# Fitting a helical minibinder to the loops of an NlpC/P60 domain

The site on this NlpC/P60 domain-containing protein posed an awkward chemical problem. It was made mostly of loops, in which small polar residues and exposed backbone lay among basic side chains and tyrosine rings. A helical binder, with its own backbone hydrogen bonds largely spent internally, had to meet this uneven surface through its side chains and repay the cost of stripping water from it. All structures and outcomes here were computed, and none was measured.

Target sequence: MKKILLLALLAVFFTSCKSTSTTVSKKESKSENKYVVNHLIEKATDNIGVRYKAGGTSKSGYDCSGLVFTTFQSENITLPRSSYDQAKIGKVIKFNDAKKGDLIFFKTNRSKQINHVGLITEVNSSEIKFVHSSTSKGVIISSTKEAYYQNSFVQINRIVE

Starting binder, 80 residues: SMSEEERKRMIPMLEPMMDRLADVMQRLHRRRQRVEEMRREGGGRGAEMYDRMIRRLDRMIEELQKMFDMLFEMVQELKQ

The two are predicted to dock like this:
């Protein structure tokens, strides 16, 4: 009995130490992450109207993953450069659990691989709005209610908790 | 000189071409990045060959970007 209670207390201390470190980190990270998410969205939406440019990472033009890459880099978060590789980073999130700040991925043009990405700006009921660099319109906000994006949707990834 | 109906018919022909060009350029940029990685991993071995590959990829991307920009301007004018 005495030795079992001691082992239980040590397990609680081990878990509590990691939990306490995780809890303090989560509380500060949650507050900082809310600020980070809002700043990411603000940074990305400041580019609305910028023309599409393959390989682009500046106001002279963005491609889809270049907008995301540059936006996250403003918060010292270095993502892979391509949308294909960006889709491998973070935690895959169910559509109904999406939050602003998540990345949304698509297969466009009959692609067999993910080739398009946006940053979620707003989530309502069954609609997700996202900022992205579209080929024909440059940087805009689009919606999963548009048939094109509804039909090409693949997955959502969370980078910033 | 094109009618509004003719313009409306042309835009959906041009926009898929722009999308395909962007997709090709996106794949070329990814290949360019991989060649750069191989150049760095080689520690200088084969650097001249990798540099030639990068320059060829850059020329291809530049030409495709010019075509894309021309199509973009055409679509914008048709939407006026």
């Amino acid at each position: 009995m005495k030795k079992i209670l001691l082992l239980a207390l040590l397990a609680v201390f081990f878990t509590s130490c990691k939990s306490t470190s995780t809890t303090v980190s989560k509380k500060e990270s949650k507050s900082e992450n809310k600020y980070v998410v809002n700043h990411l969205i603000e940074k990305a939406t400041d580019n609305i109207g910028v023309r599409y440019k393959a390989g682009g990472t500046s106001k002279s033009g963005y491609d889809c993953s270049g907008l995301v890459f540059t936006t996250f880099q403003s918060e010292n978060i270095t993502l892979p450069r391509s949308s294909y590789d960006q889709a491998k980073i973070g935690k895959v999130i169910k559509f109904n659990d999406a939050k602003k700040g998540d990345l949304i991925f698509f297969k466009t043009n009959r692609s067999k691989q993910i080739n398009h990405v946006g940053l979620i700006t707003e989530v309502n009921s069954s609609e997700i709005k996202f900022v992205h660099s579209s080929t024909s319109k440059g940087v805009i906000i689009s919606s999963t209610k548009e048939a094109y994006y509804q039909n090409s949707f693949v997955q959502i990834n969370r980078i910033v908790e | 000189s094109m009618s509004e109906e003719e313009r409306k018919r042309m835009i959906p022909m041009l926009e898929p071409m722009m999308d395909r060009l962007a997709d090709v350029m996106q794949r070329l940029h990814r290949r360019r990045q991989r060649v750069e990685e191989m150049r760095r991993e080689g520690g200088g071995r084969g650097a001249e060959m990798y540099d030639r590959m990068i320059r060829r990829l850059d020329r291809m991307i530049e030409e495709l970007q010019k075509m894309f920009d021309m199509l973009f301007e055409m679509v914008q004018e048709l939407k006026q």

In the starting model, the binder's first helix ran past target Ser136, Thr135, Tyr52, Ala54 and Gly55 and reached Asn115 and its surroundings. The second helix faced the target loop from Arg51 to Ala54. Each mutant was made from the best design so far, called the reference, and compared with it. Edits always refer to binder residues.

## Charged contacts at the edges

Arg30→Gly was disfavored by the calculation. In the first helix, the arginine had packed against target Ser82 and Tyr84 and formed a hydrogen bond with Gln113. The mutant could not be placed confidently on the target. Glycine has no side chain to make those contacts and also tends to loosen a helix, so either effect may have contributed.

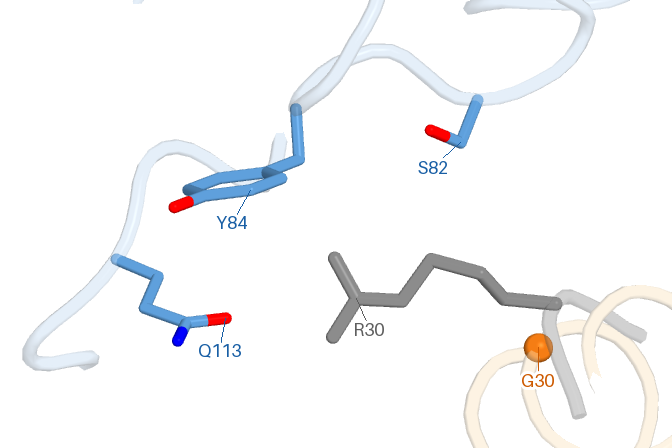
Arg30→Gly beside target Ser82, Tyr84 and Gln113, with the old side chain in gray, the new residue in orange and target residues in blue. Only one of the repeated predictions is pictured each time, with dashes for its possible hydrogen bonds; a bond that most other predictions lack is treated as absent in the text.

For Glu73→Gln, the predicted effect was negative. This second-helix glutamate had formed a salt bridge with target Arg51, and the mutant had no reliable binding pose. Because glutamine keeps nearly the same size and shape while giving up the charge, the comparison suggested that charge pairing with Arg51 mattered.

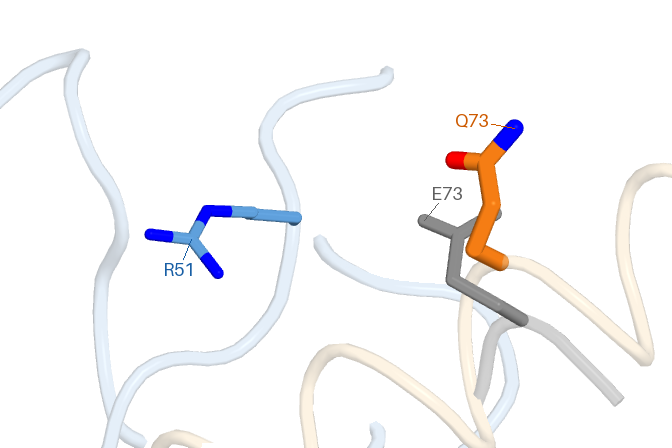
Glu73→Gln next to target Arg51.

## The surface around target Tyr52 and Thr135

Ala22→Gly was expected to reduce affinity. The alanine's methyl group had rested on target Tyr52 and Thr135 from the first helix, and without it the model found no convincing arrangement of the complex. Even a small side chain can fill useful space, and alanine stabilizes a helix much better than glycine does.

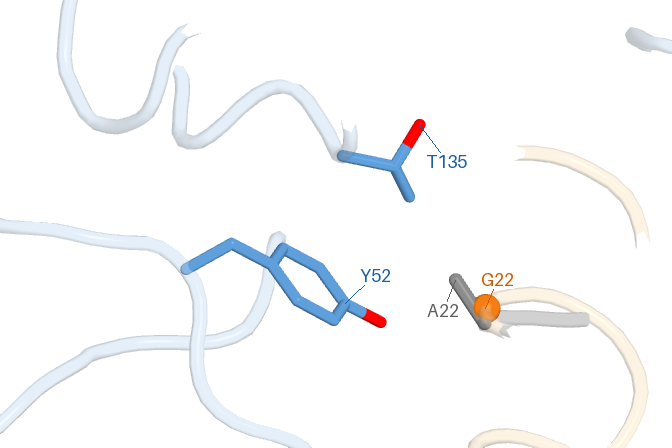
Ala22→Gly against target Tyr52 and Thr135.

Predicted affinity fell with Asp23→Asn, one position further along. The aspartate had made a hydrogen bond to target Asn115, whereas the mutant's placement was uncertain. An amide can also form hydrogen bonds, though it replaces an acceptor with a donor and removes the charge. The contacts did not establish why so modest a change was costly.

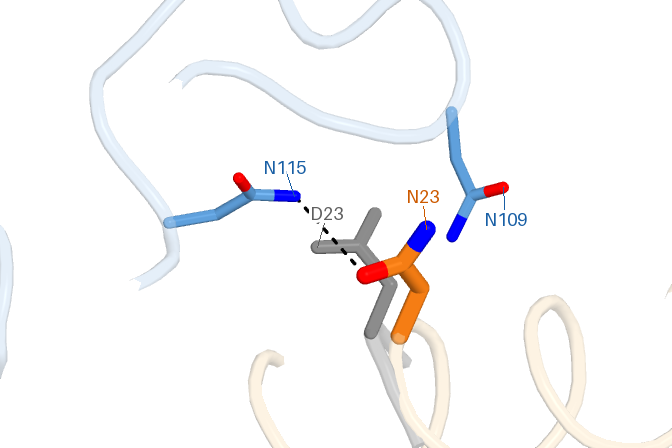
Asp23→Asn with target Asn109 and Asn115.

Phe68→Ile was computed to be unfavorable. From the second helix, the phenylalanine had packed on the same target Tyr52 and Thr135 that Ala22 touched. No dependable pose emerged with isoleucine. Both side chains are hydrophobic, so the result suggested that this patch suited a broad, flat ring better than a shorter, branched chain.

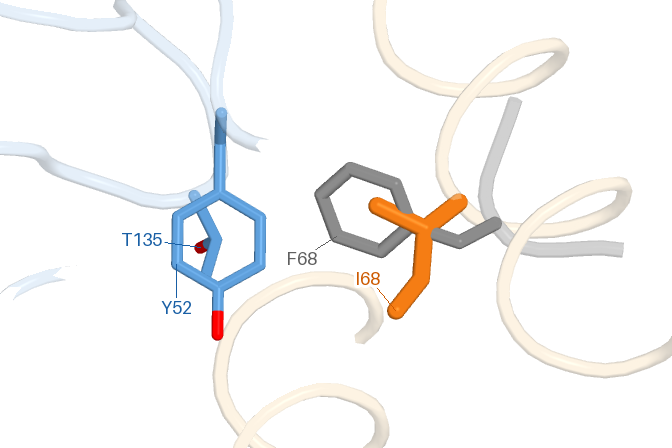
Phe68→Ile against target Tyr52 and Thr135.

## Loop backbone and the rim

The calculation disfavored Gln65→Val. The glutamine had reached from the second helix to form a hydrogen bond with the backbone of target Ala54, and the valine mutant lacked a trustworthy pose. Valine is short and has no side-chain donor, so it probably could not engage the loop's backbone.

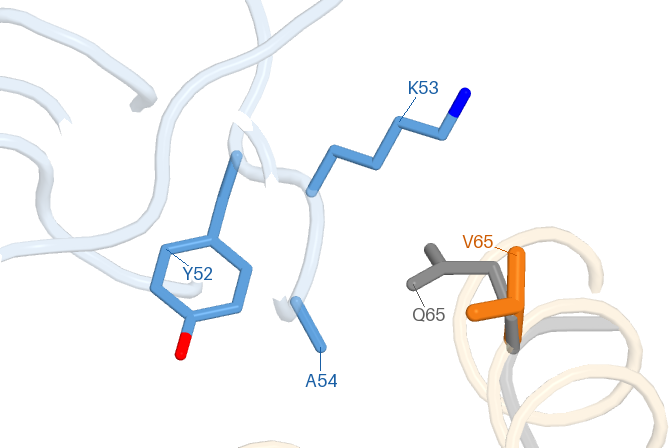
Gln65→Val, laid onto the earlier design's pose, beside target Tyr52, Lys53 and Ala54.

Arg20→Met left predicted affinity essentially unchanged. This first-helix arginine had only grazed target Asn109, and methionine made no consistent contact with the target. The position seemed too peripheral for the exchange to matter. The starting design remained the reference.

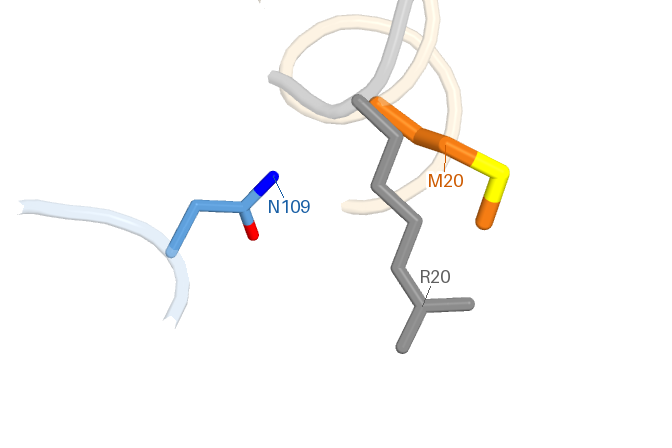
Arg20→Met near target Asn109.

## Between the Arg51 loop and the Thr135 loop

Phe68→Trp was favored by the calculation. Where phenylalanine had packed on target Tyr52 and Thr135, tryptophan also covered Arg51 and Ser136 and formed a hydrogen bond with the backbone of Thr135. The indole offers both a larger aromatic face and an NH donor, which plausibly suited a surface lined with polar loop atoms.

The binder also shifted on the target. Its Glu15 gained a salt bridge with target Lys137, Asp19 gained a hydrogen bond to the target's Ser136 backbone, and Met25 came to rest on target Tyr52. In exchange, binder Asp23 and Gln26 lost their hydrogen bonds to target Asn115, and Arg30 left target Tyr84. The predicted gain therefore belonged to the whole rearrangement. This mutant became the reference.

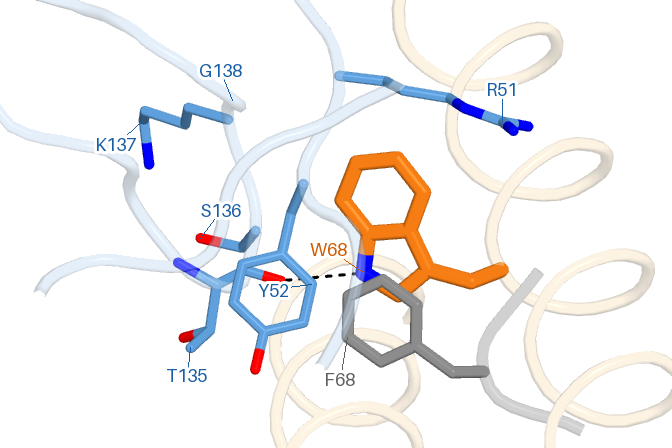
Phe68→Trp among target Arg51, Tyr52, Thr135, Ser136, Lys137 and Gly138.

With Glu15→Arg, predicted affinity fell. The first-helix glutamate had packed on target Ser136 and paired with Lys137. Arginine packed on both and made a hydrogen bond to the Ser136 backbone, but it placed a positive charge close to the lysine. The new contacts apparently did not compensate for turning an attraction into a repulsion.

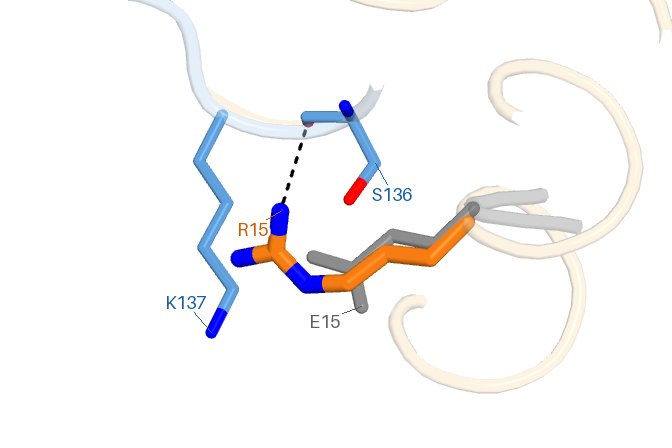
Glu15→Arg beside target Ser136 and Lys137.

## The two flanks of the site

Gln65→Trp was strongly disfavored by the calculation. In the shifted pose, the glutamine had formed a hydrogen bond with the backbone of target Tyr52 and packed on Lys53. The mutant gave no credible complex, which left no new contacts from which to explain the size of the penalty.

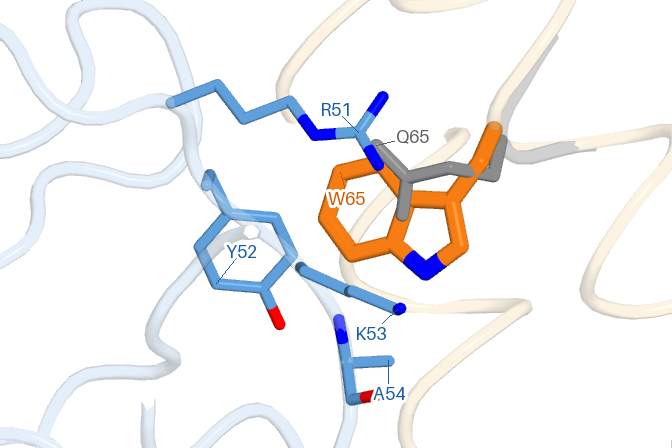
Gln65→Trp, laid onto the earlier design's pose, beside target Arg51, Tyr52, Lys53 and Ala54.

Asp23→Tyr was expected to enhance affinity. Since the shift, the aspartate had had no stable partner on the target. Tyrosine reached far enough to pack on target Asn109 and Thr135 and to form hydrogen bonds with Thr108 and Tyr148. A ring tipped with a hydroxyl seemed to suit this polar flank, putting an idle position to use. Elsewhere, binder Phe72 gained packing on target Arg51, while Met25 lost its contact with target Tyr52. The edit joined Trp68 in the reference.

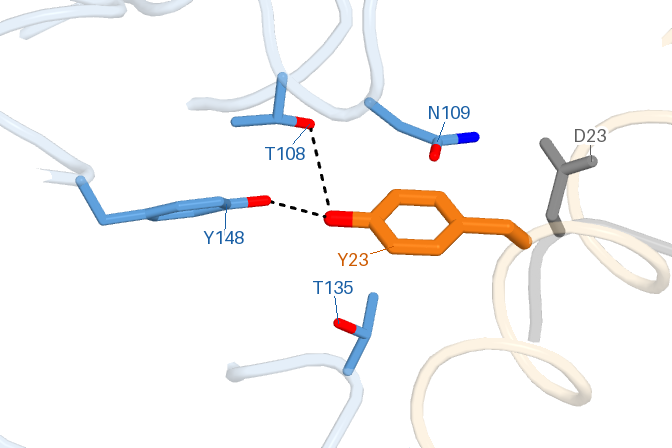
Asp23→Tyr with target Thr108, Asn109, Thr135 and Tyr148.

## The first helix's packing face

Ala22→Pro had a strongly negative predicted effect. The alanine had still been packed on target Tyr52 and Thr135, and the proline mutant could not be docked with any certainty. Proline lacks the backbone NH needed within a helix and probably distorted this one where it met the target. Together with the glycine result, this pointed to a need for a sound helix at this position.

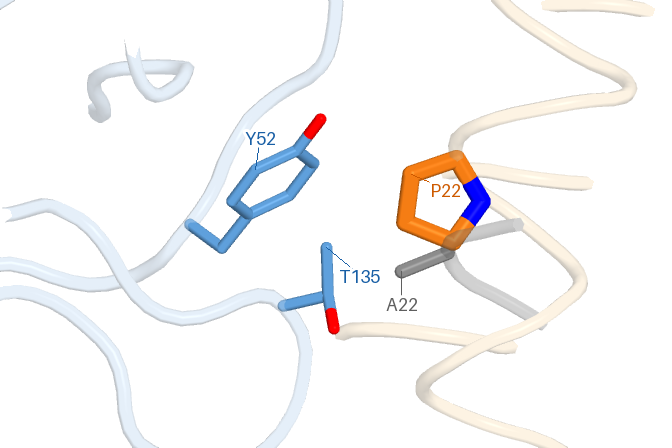
Ala22→Pro against target Tyr52 and Thr135.

## Along the loop from target Arg51 to Ala54

Gln65→Glu was computed to be highly unfavorable. In the current reference, the glutamine made hydrogen bonds to the backbone of target Tyr52 and Ala54 and packed on Lys53. With glutamate, the pose became unreliable. An acid might look attractive near arginine and lysine, but a carboxylate cannot donate a hydrogen bond, and it may have faced backbone carbonyl oxygens that repelled it.

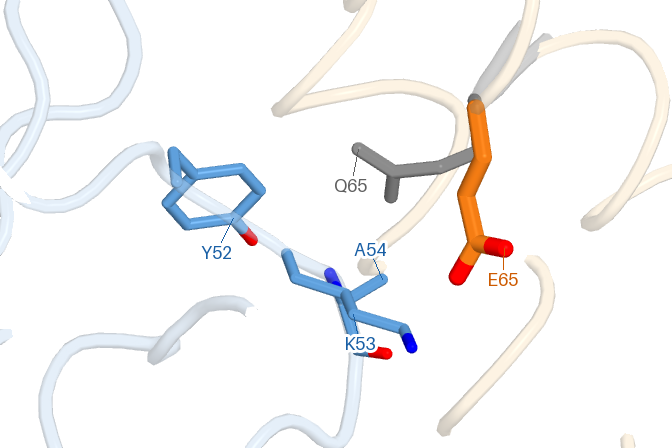
Gln65→Glu, laid onto the earlier design's pose, beside target Tyr52, Lys53 and Ala54.

## Beside target Ser136

The calculation disfavored Met18→Leu. Both side chains packed on target Ser136 from the first helix. Binder Phe72 gained contact with target Lys137, while Met25 lost contact with target Ala54. Branched leucine may have seated the helix differently from flexible methionine, but the contacts gave no clear explanation.

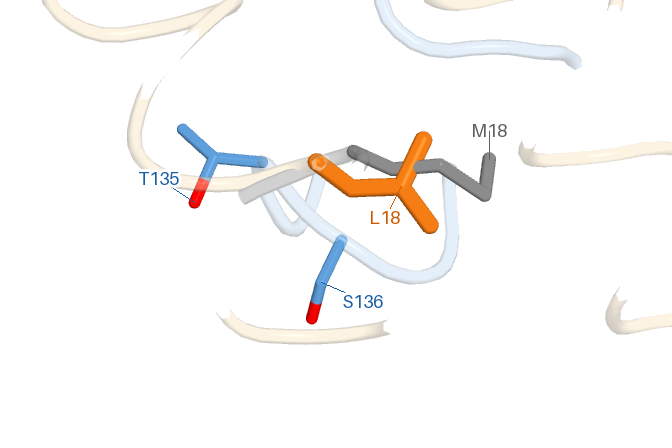
Met18→Leu near target Thr135 and Ser136.

## The face of target Arg51 and Lys53

Gln65→Leu was expected to reduce affinity. Leucine packed on target Arg51 as well as Lys53, but gave up the glutamine's hydrogen bonds to the Tyr52 and Ala54 backbone. Binder Met25 moved from target Ala54 to Tyr52, Phe72 moved from target Arg51 to Lys137, and Tyr23 lost its hydrogen bond to target Thr108. Nonpolar packing alone apparently did not replace the link to the loop's backbone.

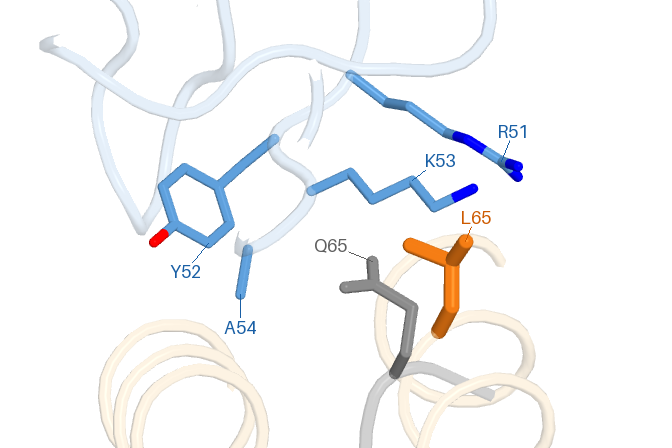
Gln65→Leu beside target Arg51, Tyr52, Lys53 and Ala54.

Gln65→Trp, now made in the reference carrying Tyr23, raised predicted affinity greatly. Like leucine, tryptophan packed on target Arg51 and Lys53, but it also kept a hydrogen bond to the Tyr52 backbone, giving up the one to Ala54. An indole can lie against long basic side chains while donating through its NH, and that combination probably helped. Binder Glu62 gained a salt bridge with target Lys53, and Phe72 gained packing on target Lys137. Met25 again moved from target Ala54 to Tyr52, and Tyr23 again lost its hydrogen bond to target Thr108. The mutant became the reference.

The same edit had been strongly disfavored earlier, and the two mutants differed only in having Asp23 or Tyr23. The predicted value of Trp65 thus depended on a residue in the other helix. Tyr23 may have helped settle a pose that could accept the indole, although the contacts did not show how.

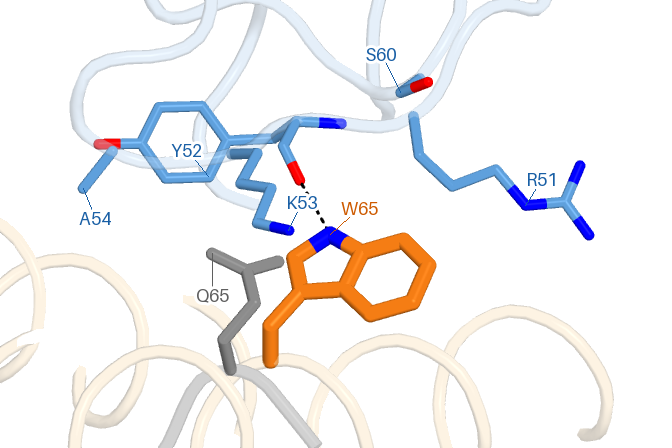
Gln65→Trp with target Arg51, Tyr52, Lys53, Ala54 and Ser60.

## The complex as a whole

The best design carried Asp23→Tyr + Gln65→Trp + Phe68→Trp. Its interface was modelled with confidence, and the calculation strongly favored it over the start.

Final binder: SMSEEERKRMIPMLEPMMDRLAYVMQRLHRRRQRVEEMRREGGGRGAEMYDRMIRRLDRMIEELWKMWDMLFEMVQELKQ

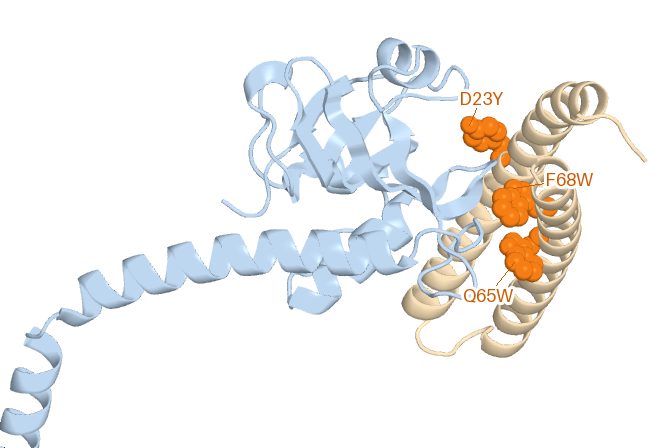
The whole final complex, with the target in pale blue, the binder in pale orange and the side chains that differ from the start as orange spheres.

## What this target wants from a binder

The predictions favored aromatic side chains that could both pack and form hydrogen bonds. Binder Trp68 covered target Arg51, Tyr52, Thr135 and Ser136 while bonding to the Thr135 backbone. Trp65 lay against target Arg51 and Lys53 while bonding to the Tyr52 backbone, but was favored only alongside Tyr23, which in the final model packed on target Asn109.

Around these rings, the models paired acids with the target's basic residues: binder Glu15 with Lys137, Glu62 with Lys53, and Asp69 and Glu73 with Arg51. Edits supported the charges at positions 15 and 73, while the other pairs went untested. On the first helix, the predictions favored a small, helix-forming alanine at position 22 and methionine over leucine at 18. Binder Asp19 and Gln26 supplied further hydrogen bonds, and Met25, His29 and Phe72 added packing. Arg30 mattered in the starting pose but lay outside the final interface, and position 20 tolerated methionine.

The calculations argued against glycine or proline at binder position 22, asparagine at 23, isoleucine at 68, a positive charge beside target Lys137 and loss of the acid at 73. At position 65, they disfavored valine, leucine and glutamate, none of which could donate a side-chain hydrogen bond to the target's loop.